The surface this binder covered on holo-[acyl-carrier-protein] synthase, from an unclassified Elusimicrobiota bacterium, was mostly helical, with loops at its edges. It mixed aromatic side chains with arginines, lysines and a glutamate. The binder was a nanobody of 117 residues, numbered here sequentially along its chain. All structures and binding effects that follow were predicted by computer, not measured in a laboratory.

Target sequence: MARFSIGTDIEEVSRIKKLIRNQRFLNRIFNDAEIHYCKSKKNSAQHFAVRFAAKEAVWKALSQRFNGKSVGHKEITVQRTLSGKPHIALSPRLKKFERFISLSLSHTRTCALAVAIYIP

Starting nanobody: QVQLAESGGGLVQPGGSLRLSCSASGGIDRFYSVGWYRQAPGKQRELVASITLGIFGFTNYADSVKGRFTISRDNVEKRVYLEMNNLKPEDTAVYYCNAWDLIEEYWGQGTQVTVSS

Structure prediction before any mutation:
């Protein structure tokens, strides 16, 4: 019997734009590769917002499987294939969940949305 | 400018219970998460439990306290509690409230919990 979990998150780009001005926020939430990538984009705040929403959505979808472990936002990374499709990379201790996560992202100029589904 | 206040620490026998409370000047609701850390003499500060402060409070616990400690949020009193049951001598430590707004971490002064026979 398959059990699934769903996580969602929506973020205002303007809120993220304010947060990313703070280096502590950046270093706590994103790894260096993510920061470098997002800062290279014209609409950097939007790229950060999509990744933050994705981290939140995935975290929520997996929360019942953490077994009391402290899980940081850096352990959940959004990467892009050569085709530009997003996929999730998880830290080594969460790696076993990675193949069961499906992620969908959407945005407007002002908002970012992520939906994550965990299907074991 | 934010000040966190802990209460509820004390001396208790093994197997006993205590409830710690944390509040913040200006209210606790503005934070992304609130948690409890502890530090025993000669040891590093370690996470005990945390709760996110959205509509759905997502909790996380250290393995050493799982099943014995419960973190919760009171929306009326605007407080976060740590209910500690079946206390053991190794739970002896100063317990600190930690609040995080995604930018800054804030720490309380700490409250002593001593579990001694």
């Amino acid at each position: 019997m398959a059990r699934f979990s769903i996580g969602t998150d929506i973020e205002e780009v303007s809120r993220i734009k304010k947060l990313i001005r703070n280096q502590r926020f950046l270093n706590r939430i994103f790894n260096d590769a993510e920061i470098h990538y997002c800062k290279s984009k014209k609409n950097s705040a939007q790229h950060f917002a999509v990744r933050f929403a994705a981290k939140e959505a995935v975290w929520k979808a997996l929360s019942q499987r953490f077994n009391g472990k402290s899980v940081g936002h850096k352990e959940i990374t959004v990467q892009r294939t050569l085709s530009g499709k997003p996929h999730i990379a998880l830290s080594p201790r969460l790696k076993k969940f990675e193949r069961f996560i499906s992620l969908s992202l959407s945005h407007t100029r002002t908002c970012a949305l992520a939906v994550a589904i965990y299907i074991p | 400018q934010v000040q966190l206040a802990e209460s509820g620490g004390g001396l208790v026998q093994p197997g006993g219970s205590l409830r710690l409370s944390c509040s913040a000047s200006g209210g606790i609701d503005r934070f992304y998460s609130v948690g409890w850390y502890r530090q025993a003499p000669g040891k590093q500060r370690e996470l005990v439990a945390s709760i996110t402060l959205g509509i759905f409070g997502f909790t996380n616990y250290a393995d050493s306290v799982k099943g014995r400690f419960t973190i919760s949020r009171d929306n009326v009193e605007k407080r976060v509690y740590l209910e500690m049951n079946n206390l053991k001598p190794e739970d002896t430590a100063v317990y600190y409230c930690n609040a995080w707004d995604l930018i800054e971490e804030y720490w309380g002064q700490g409250t002593q919990v001593t579990v001694s026979s």

At the start, the binder's Y32 in CDR1 lay against target E56 and H73, and its F58 in CDR2 against target W59 and K60. CDR3 supplied W100, L102 and I103, which made packing contacts, and E104 and E105, which paired with target R24 and R28 respectively. Each candidate carried one replacement and was compared with the reference, meaning the best design so far.

The first candidate, F58A in CDR2, was far less likely to bind, by the model. The phenylalanine had rested on target W59 and K60, and with alanine no reliable pose emerged. A methyl group probably could not stand in for a ring that covered both a tryptophan and a lysine.

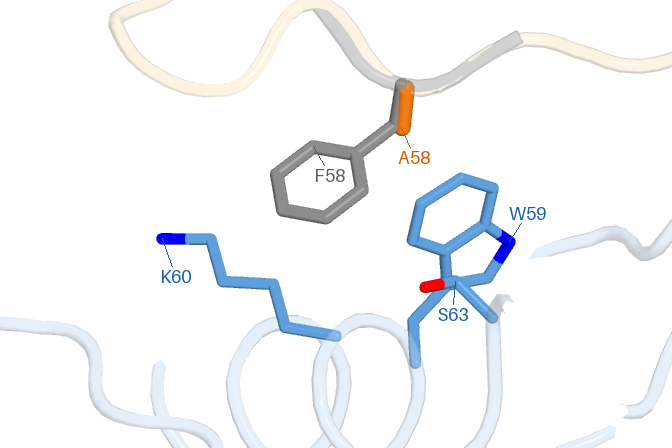
F58A laid onto the earlier design's pose near target W59, K60 and S63, with the old side chain gray, the new one orange and target residues blue. Each close-up shows one of several predicted models, with close polar atoms joined by dashes; only those that persist from model to model count as bonds in the text.

T52R, also in CDR2, raised the predicted likelihood of binding. Threonine had made no consistent contact, whereas arginine formed a salt bridge with target E56 and lay against W59. Binder Y32 also gained a hydrogen bond to target H73. Arginine's reach and positive charge seemed well suited to an acid beside an aromatic ring. This candidate became the reference.

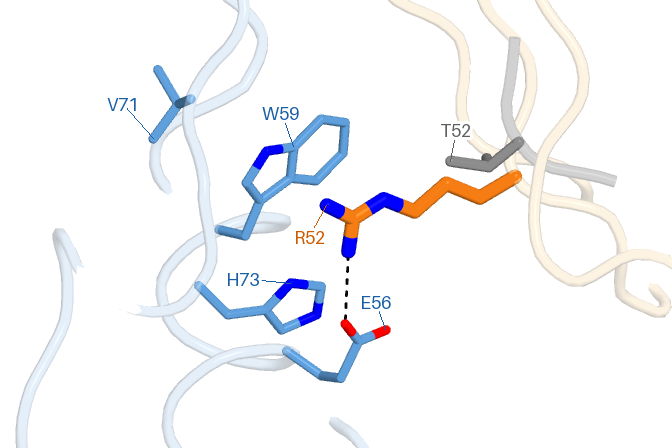
T52R with target E56, W59, V71 and H73.

With R52H, the model judged binding less likely. Histidine kept the contact with target W59 but gave up the salt bridge to E56, presumably because it is shorter and usually neutral. The bond from binder Y32 to target H73 also went, although binder K66 gained one to target N67.

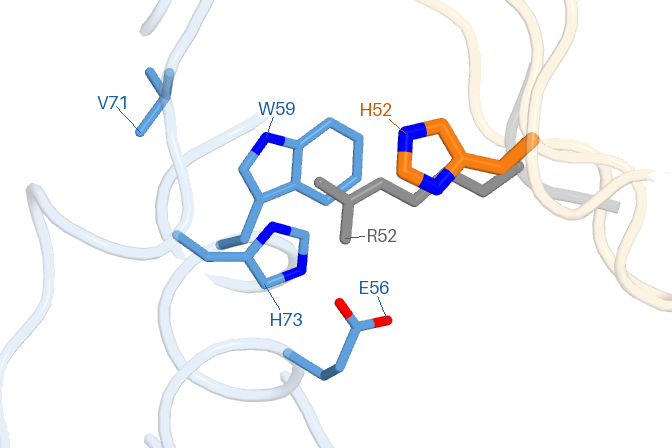
R52H with target E56, W59, V71 and H73.

R52Y made binding much less likely in the prediction, and the nanobody could no longer be placed with confidence. Tyrosine had no charge to offer target E56, and its rigid ring may have fitted poorly where a flexible arginine had lain along W59.

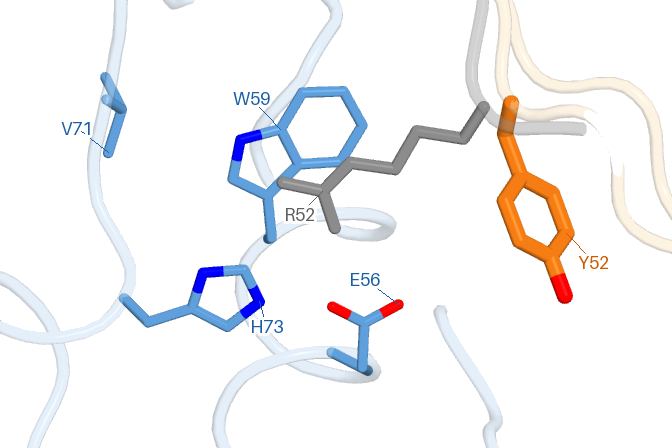
R52Y laid onto the earlier design's pose, with target E56, W59, V71 and H73.

In CDR3, I103D came out far less likely to bind, by the model. The reference's isoleucine had nestled against target N22 and R24, while aspartate yielded no dependable pose. An acid might seem a natural partner for R24, but this position appeared to need nonpolar contact instead.

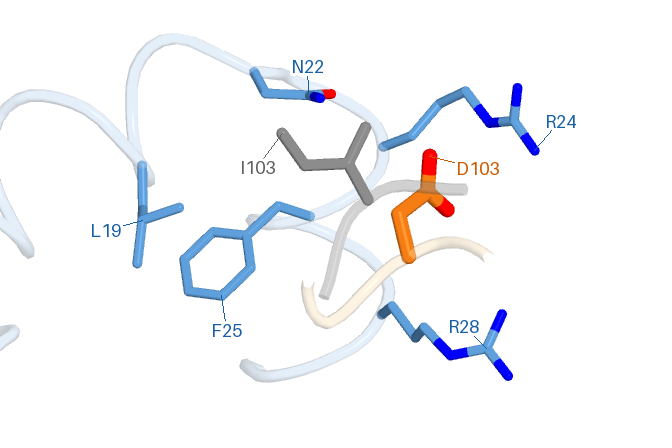
I103D with target L19, N22, R24, F25 and R28.

Next door, L102F sharply lowered the modelled chance of binding. Leucine had sat against target F25 and F52, and the binder's placement became uncertain without it. Phenylalanine is also hydrophobic, so the trouble probably lay in its greater size or flat shape.

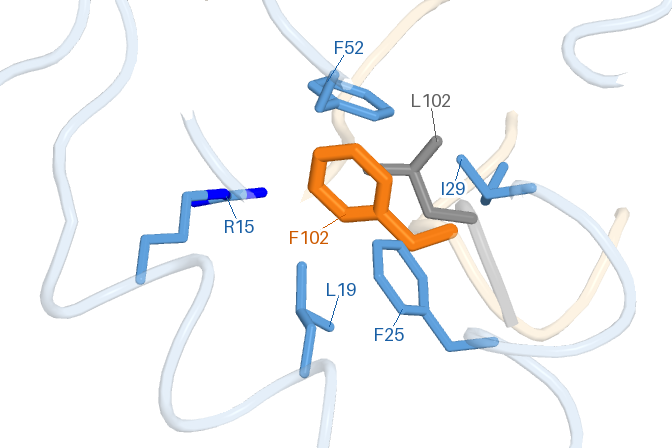
L102F with target R15, L19, F25, I29 and F52.

The model rated R52E, back in CDR2, far less likely to bind and found no convincing pose for it. The replacement put a negative charge where arginine had paired with target E56, plausibly turning attraction into repulsion.

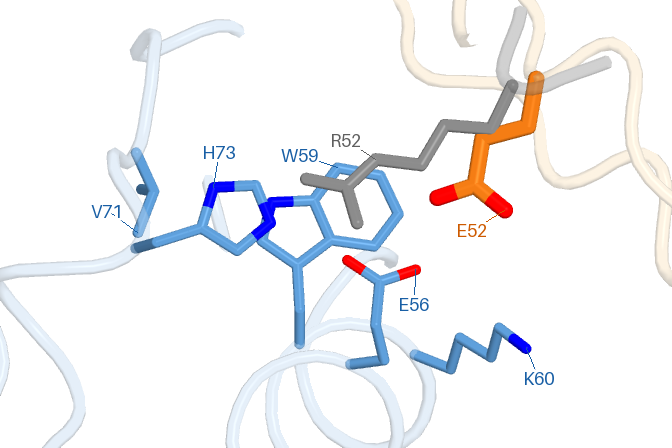
R52E laid onto the earlier design's pose, with target E56, W59, K60, V71 and H73.

I103V left the predicted likelihood of binding about the same. Where isoleucine had pressed on target N22 and R24, valine only grazed them, along with L19 and F25. Binder Y32 also lost its bond to target H73. Set beside the aspartate result, this suggested that nonpolar character mattered more here than a snug fit. The reference kept I103.

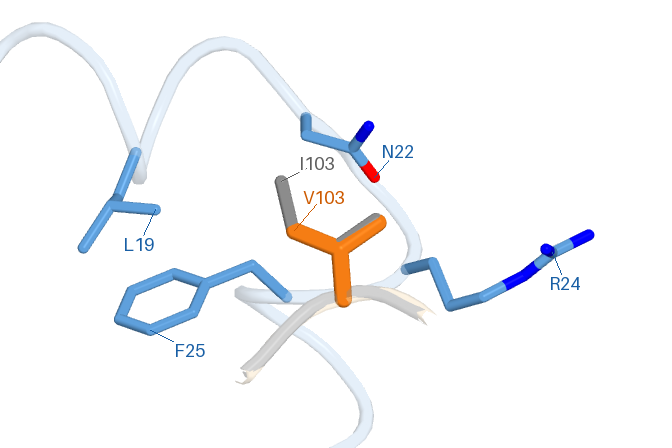
I103V with target L19, N22, R24 and F25.

For L102I, binding was predicted to be far less likely. Leucine's fit against target F25 and F52 gave way to an unsettled pose. The two residues have the same atoms, but isoleucine branches closer to the backbone, which again pointed toward shape.

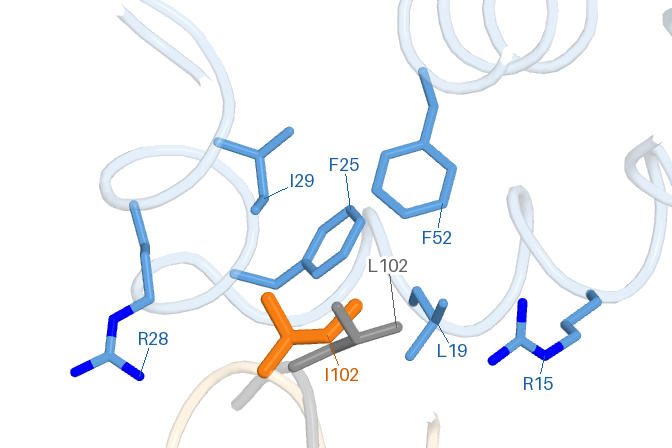
L102I with target R15, L19, F25, R28, I29 and F52.

Y32H in CDR1 gave a candidate more likely to bind, by the model. Tyrosine had lain against target E56 and H73 and hydrogen-bonded to both, while histidine kept only the bond to E56. In the framework, however, binder N60 gained a hydrogen bond to the backbone of target G68, and binder K66 met and bonded to target N67. The smaller ring may have let the nanobody settle closer to that loop. H32 joined R52 in the reference.

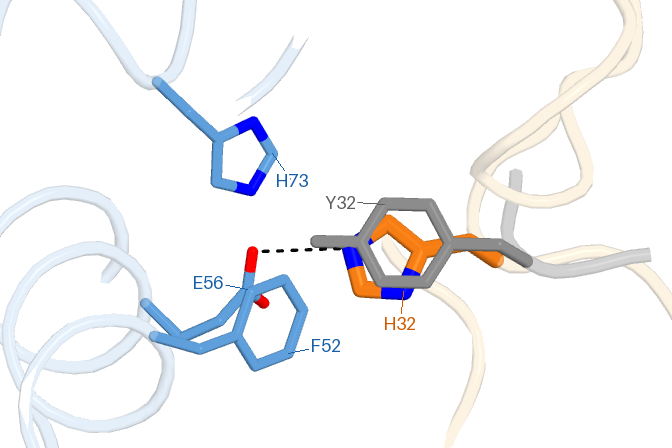
Y32H with target F52, E56 and H73.

Predicted binding became more likely with W100D in CDR3. Tryptophan had spread over target R28, I29 and H73, and aspartate traded that coverage for a salt bridge with R28. Elsewhere, binder N60 came against target W59 and binder K66 bonded to the backbone of target Q64, while binder I103 lost touch with target L19. Charge pairing apparently served this spot better than bulk, and D100 was carried forward.

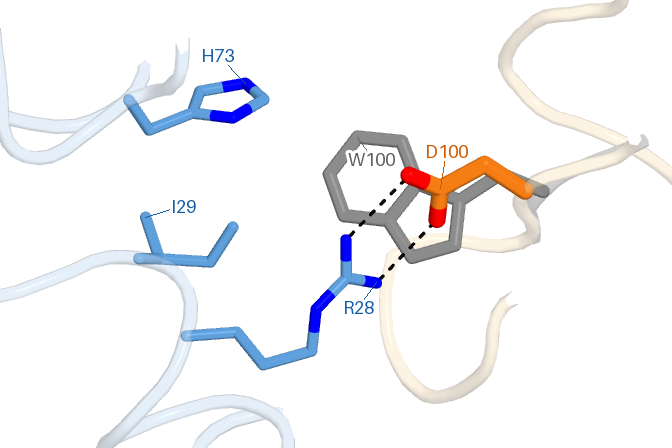
W100D with target R28, I29 and H73.

Tried on this updated reference, L102I was less likely to bind, by the model. Isoleucine still touched target F25 and made a backbone hydrogen bond to R28, but it missed F52, and binder I103 slipped off target N22. The penalty was milder than before, yet leucine again seemed the better shape for reaching both target phenylalanines.

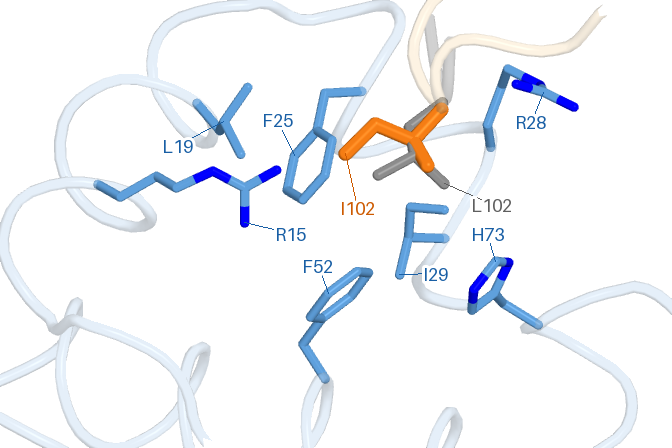
L102I with target R15, L19, F25, R28, I29, F52 and H73.

E104D in CDR3 made no appreciable difference to the modelled chance of binding. Glutamate had both leaned on target R24 and formed a salt bridge with it, and the shorter aspartate preserved only the bridge. Charge therefore looked more important than length. The reference retained E104.

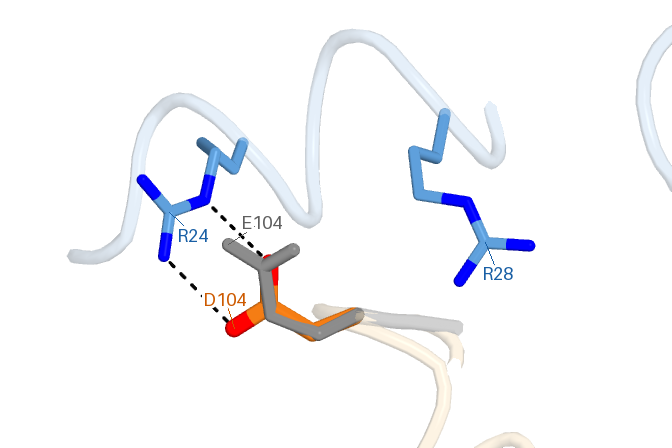
E104D with target R24 and R28.

The model found D100I less likely to bind. Isoleucine stayed in contact with target R28 but could not replace aspartate's salt bridge. Both hydrophobic residues seen at this position had now ranked below the acid, supporting the idea that R28 was best met with an opposite charge.

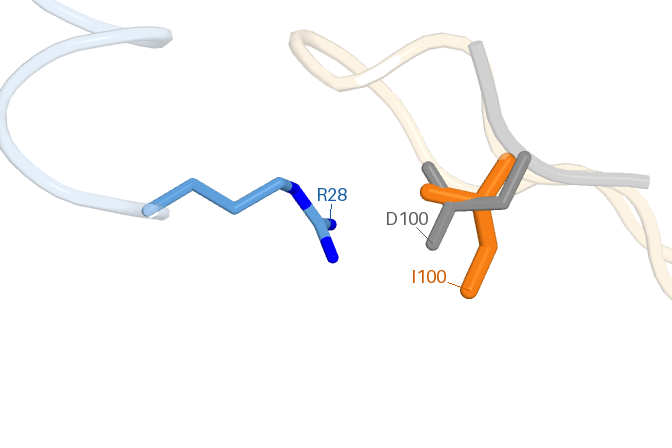
D100I with target R28.

L102P brought a steep fall in the predicted likelihood of binding. Leucine's contacts with target F25 and F52 were gone, and no trustworthy pose remained. Proline has little reach, lacks a backbone NH and restricts a loop's shape, any of which could have disturbed CDR3.

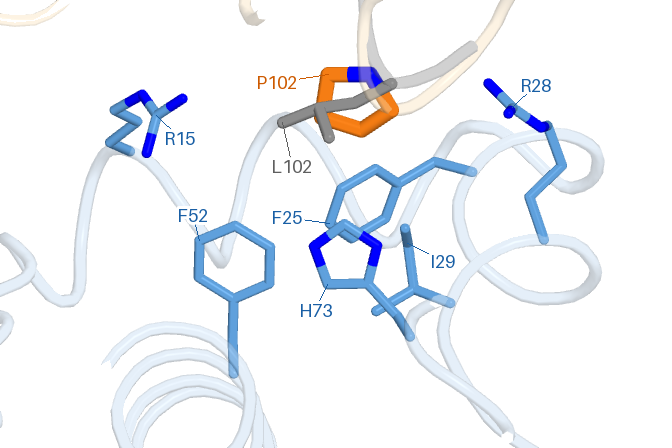
L102P laid onto the earlier design's pose, with target R15, F25, R28, I29, F52 and H73.

With S50G in CDR2, the nanobody was more likely to bind, by the model. Neither serine nor glycine touched the target consistently, but the neighbors shifted. Binder R52 now packed against target E56, and binder F58 against target W59 and S63. Meanwhile, binder T59 lost backbone hydrogen bonds to target S63 and Q64, and binder N60 left target F66. Removing the side chain may have given CDR2 room to settle, though these mixed changes did not establish a cause. The candidate became the reference.

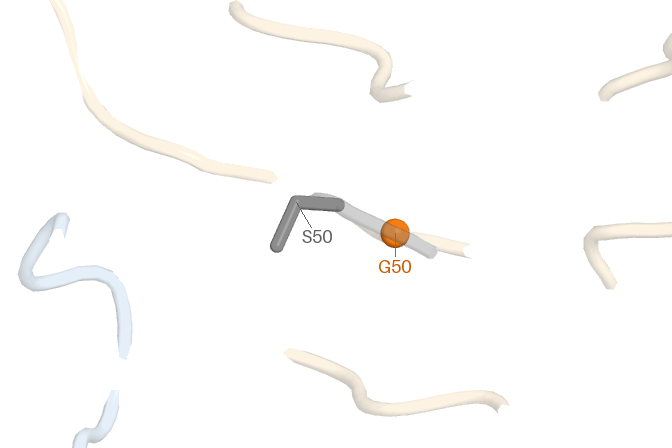
S50G, with no target residue close enough to be drawn.

L102D reduced the computed chance of binding. Aspartate still lay against target F25 and F52 and also touched I29, but the backbone hydrogen bond that L102 made to R28 in this reference disappeared. So did the packing of binder R52 on target E56 and of binder F58 on target S63. Placing a charge among nonpolar side chains was probably costly, even with contact maintained.

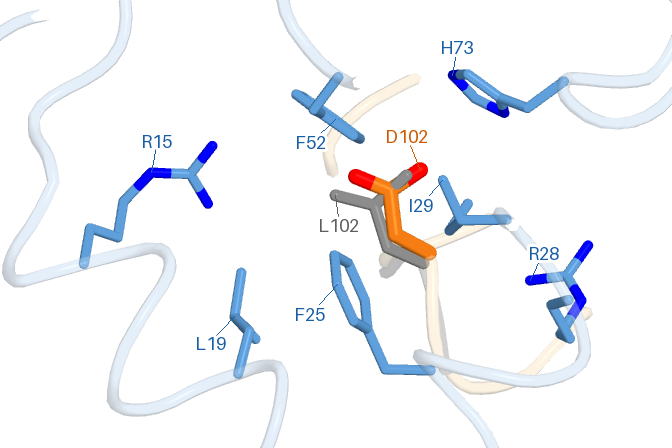
L102D with target R15, L19, F25, R28, I29, F52 and H73.

R52V was less likely to bind, according to the model. Arginine had lain against target E56 and W59 and formed a salt bridge with the former, whereas valine scarcely reached either. Like the other alternatives here, it lacked the combination of length and positive charge that seemed to matter.

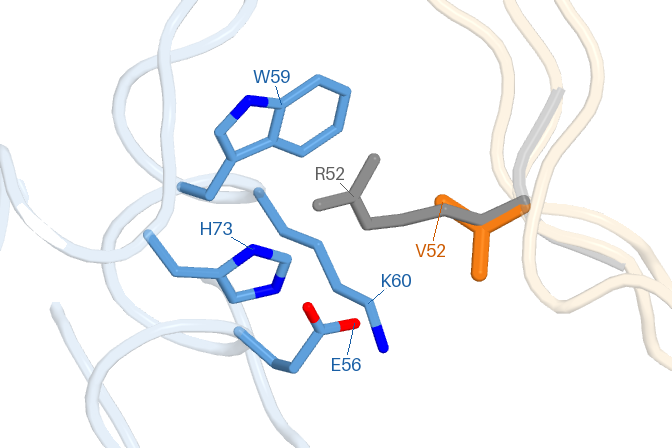
R52V with target E56, W59, K60 and H73.

Repeated on the reference carrying G50, E104D was about as likely to bind as that reference, by the model. Aspartate again held the salt bridge to target R24 without glutamate's packing, and binder L102 lost its backbone bond to target R28. Either acid appeared adequate, and E104 stayed.

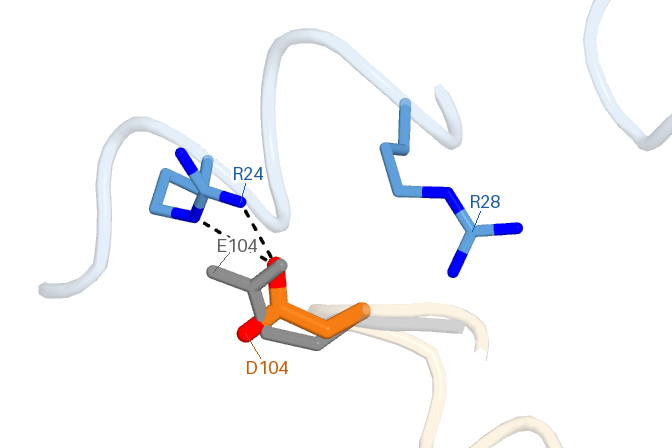
E104D with target R24 and R28.

The best design overall combined Y32H, S50G, T52R and W100D. By the model, it was far more likely to bind than the starting nanobody, and its interface was predicted with confidence.

Final nanobody: QVQLAESGGGLVQPGGSLRLSCSASGGIDRFHSVGWYRQAPGKQRELVAGIRLGIFGFTNYADSVKGRFTISRDNVEKRVYLEMNNLKPEDTAVYYCNADDLIEEYWGQGTQVTVSS

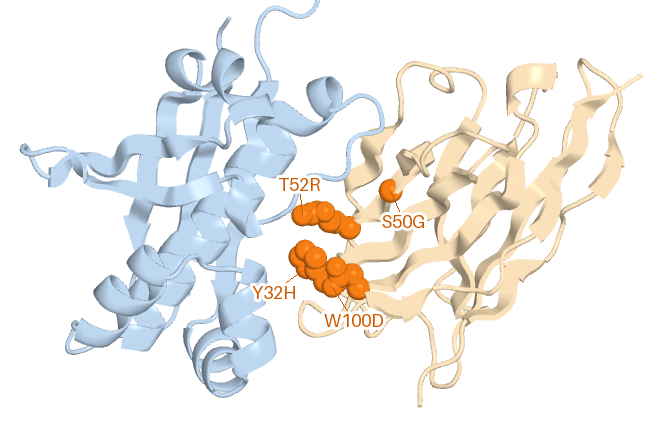
The whole final complex, with the target pale blue, the binder pale orange and the side chains that differ from the start as orange spheres.

Around target E56 and W59, the predictions favored a long, positive arginine at binder position 52, a histidine at 32 to hydrogen-bond with E56, and an aromatic ring at 58 to cover W59 and K60. Glycine was preferred to serine at 50, apparently for indirect reasons. Binder framework residues Y37, L47, N60, D63 and K66 extended the interface from target W59 to S70, but their importance was never tested by replacement.

In CDR3, the predictions favored acids facing the target's arginines, with aspartate at 100 for R28 and either glutamate or aspartate at 104 for R24. Between them belonged nonpolar residues: leucine specifically at 102, against target F25 and F52, and isoleucine or valine at 103. The choices to avoid, by the model, were alanine at 58, a neutral or acidic residue at 52, a hydrophobic residue in place of D100, an acid at 102 or 103, and phenylalanine, isoleucine or proline in place of L102.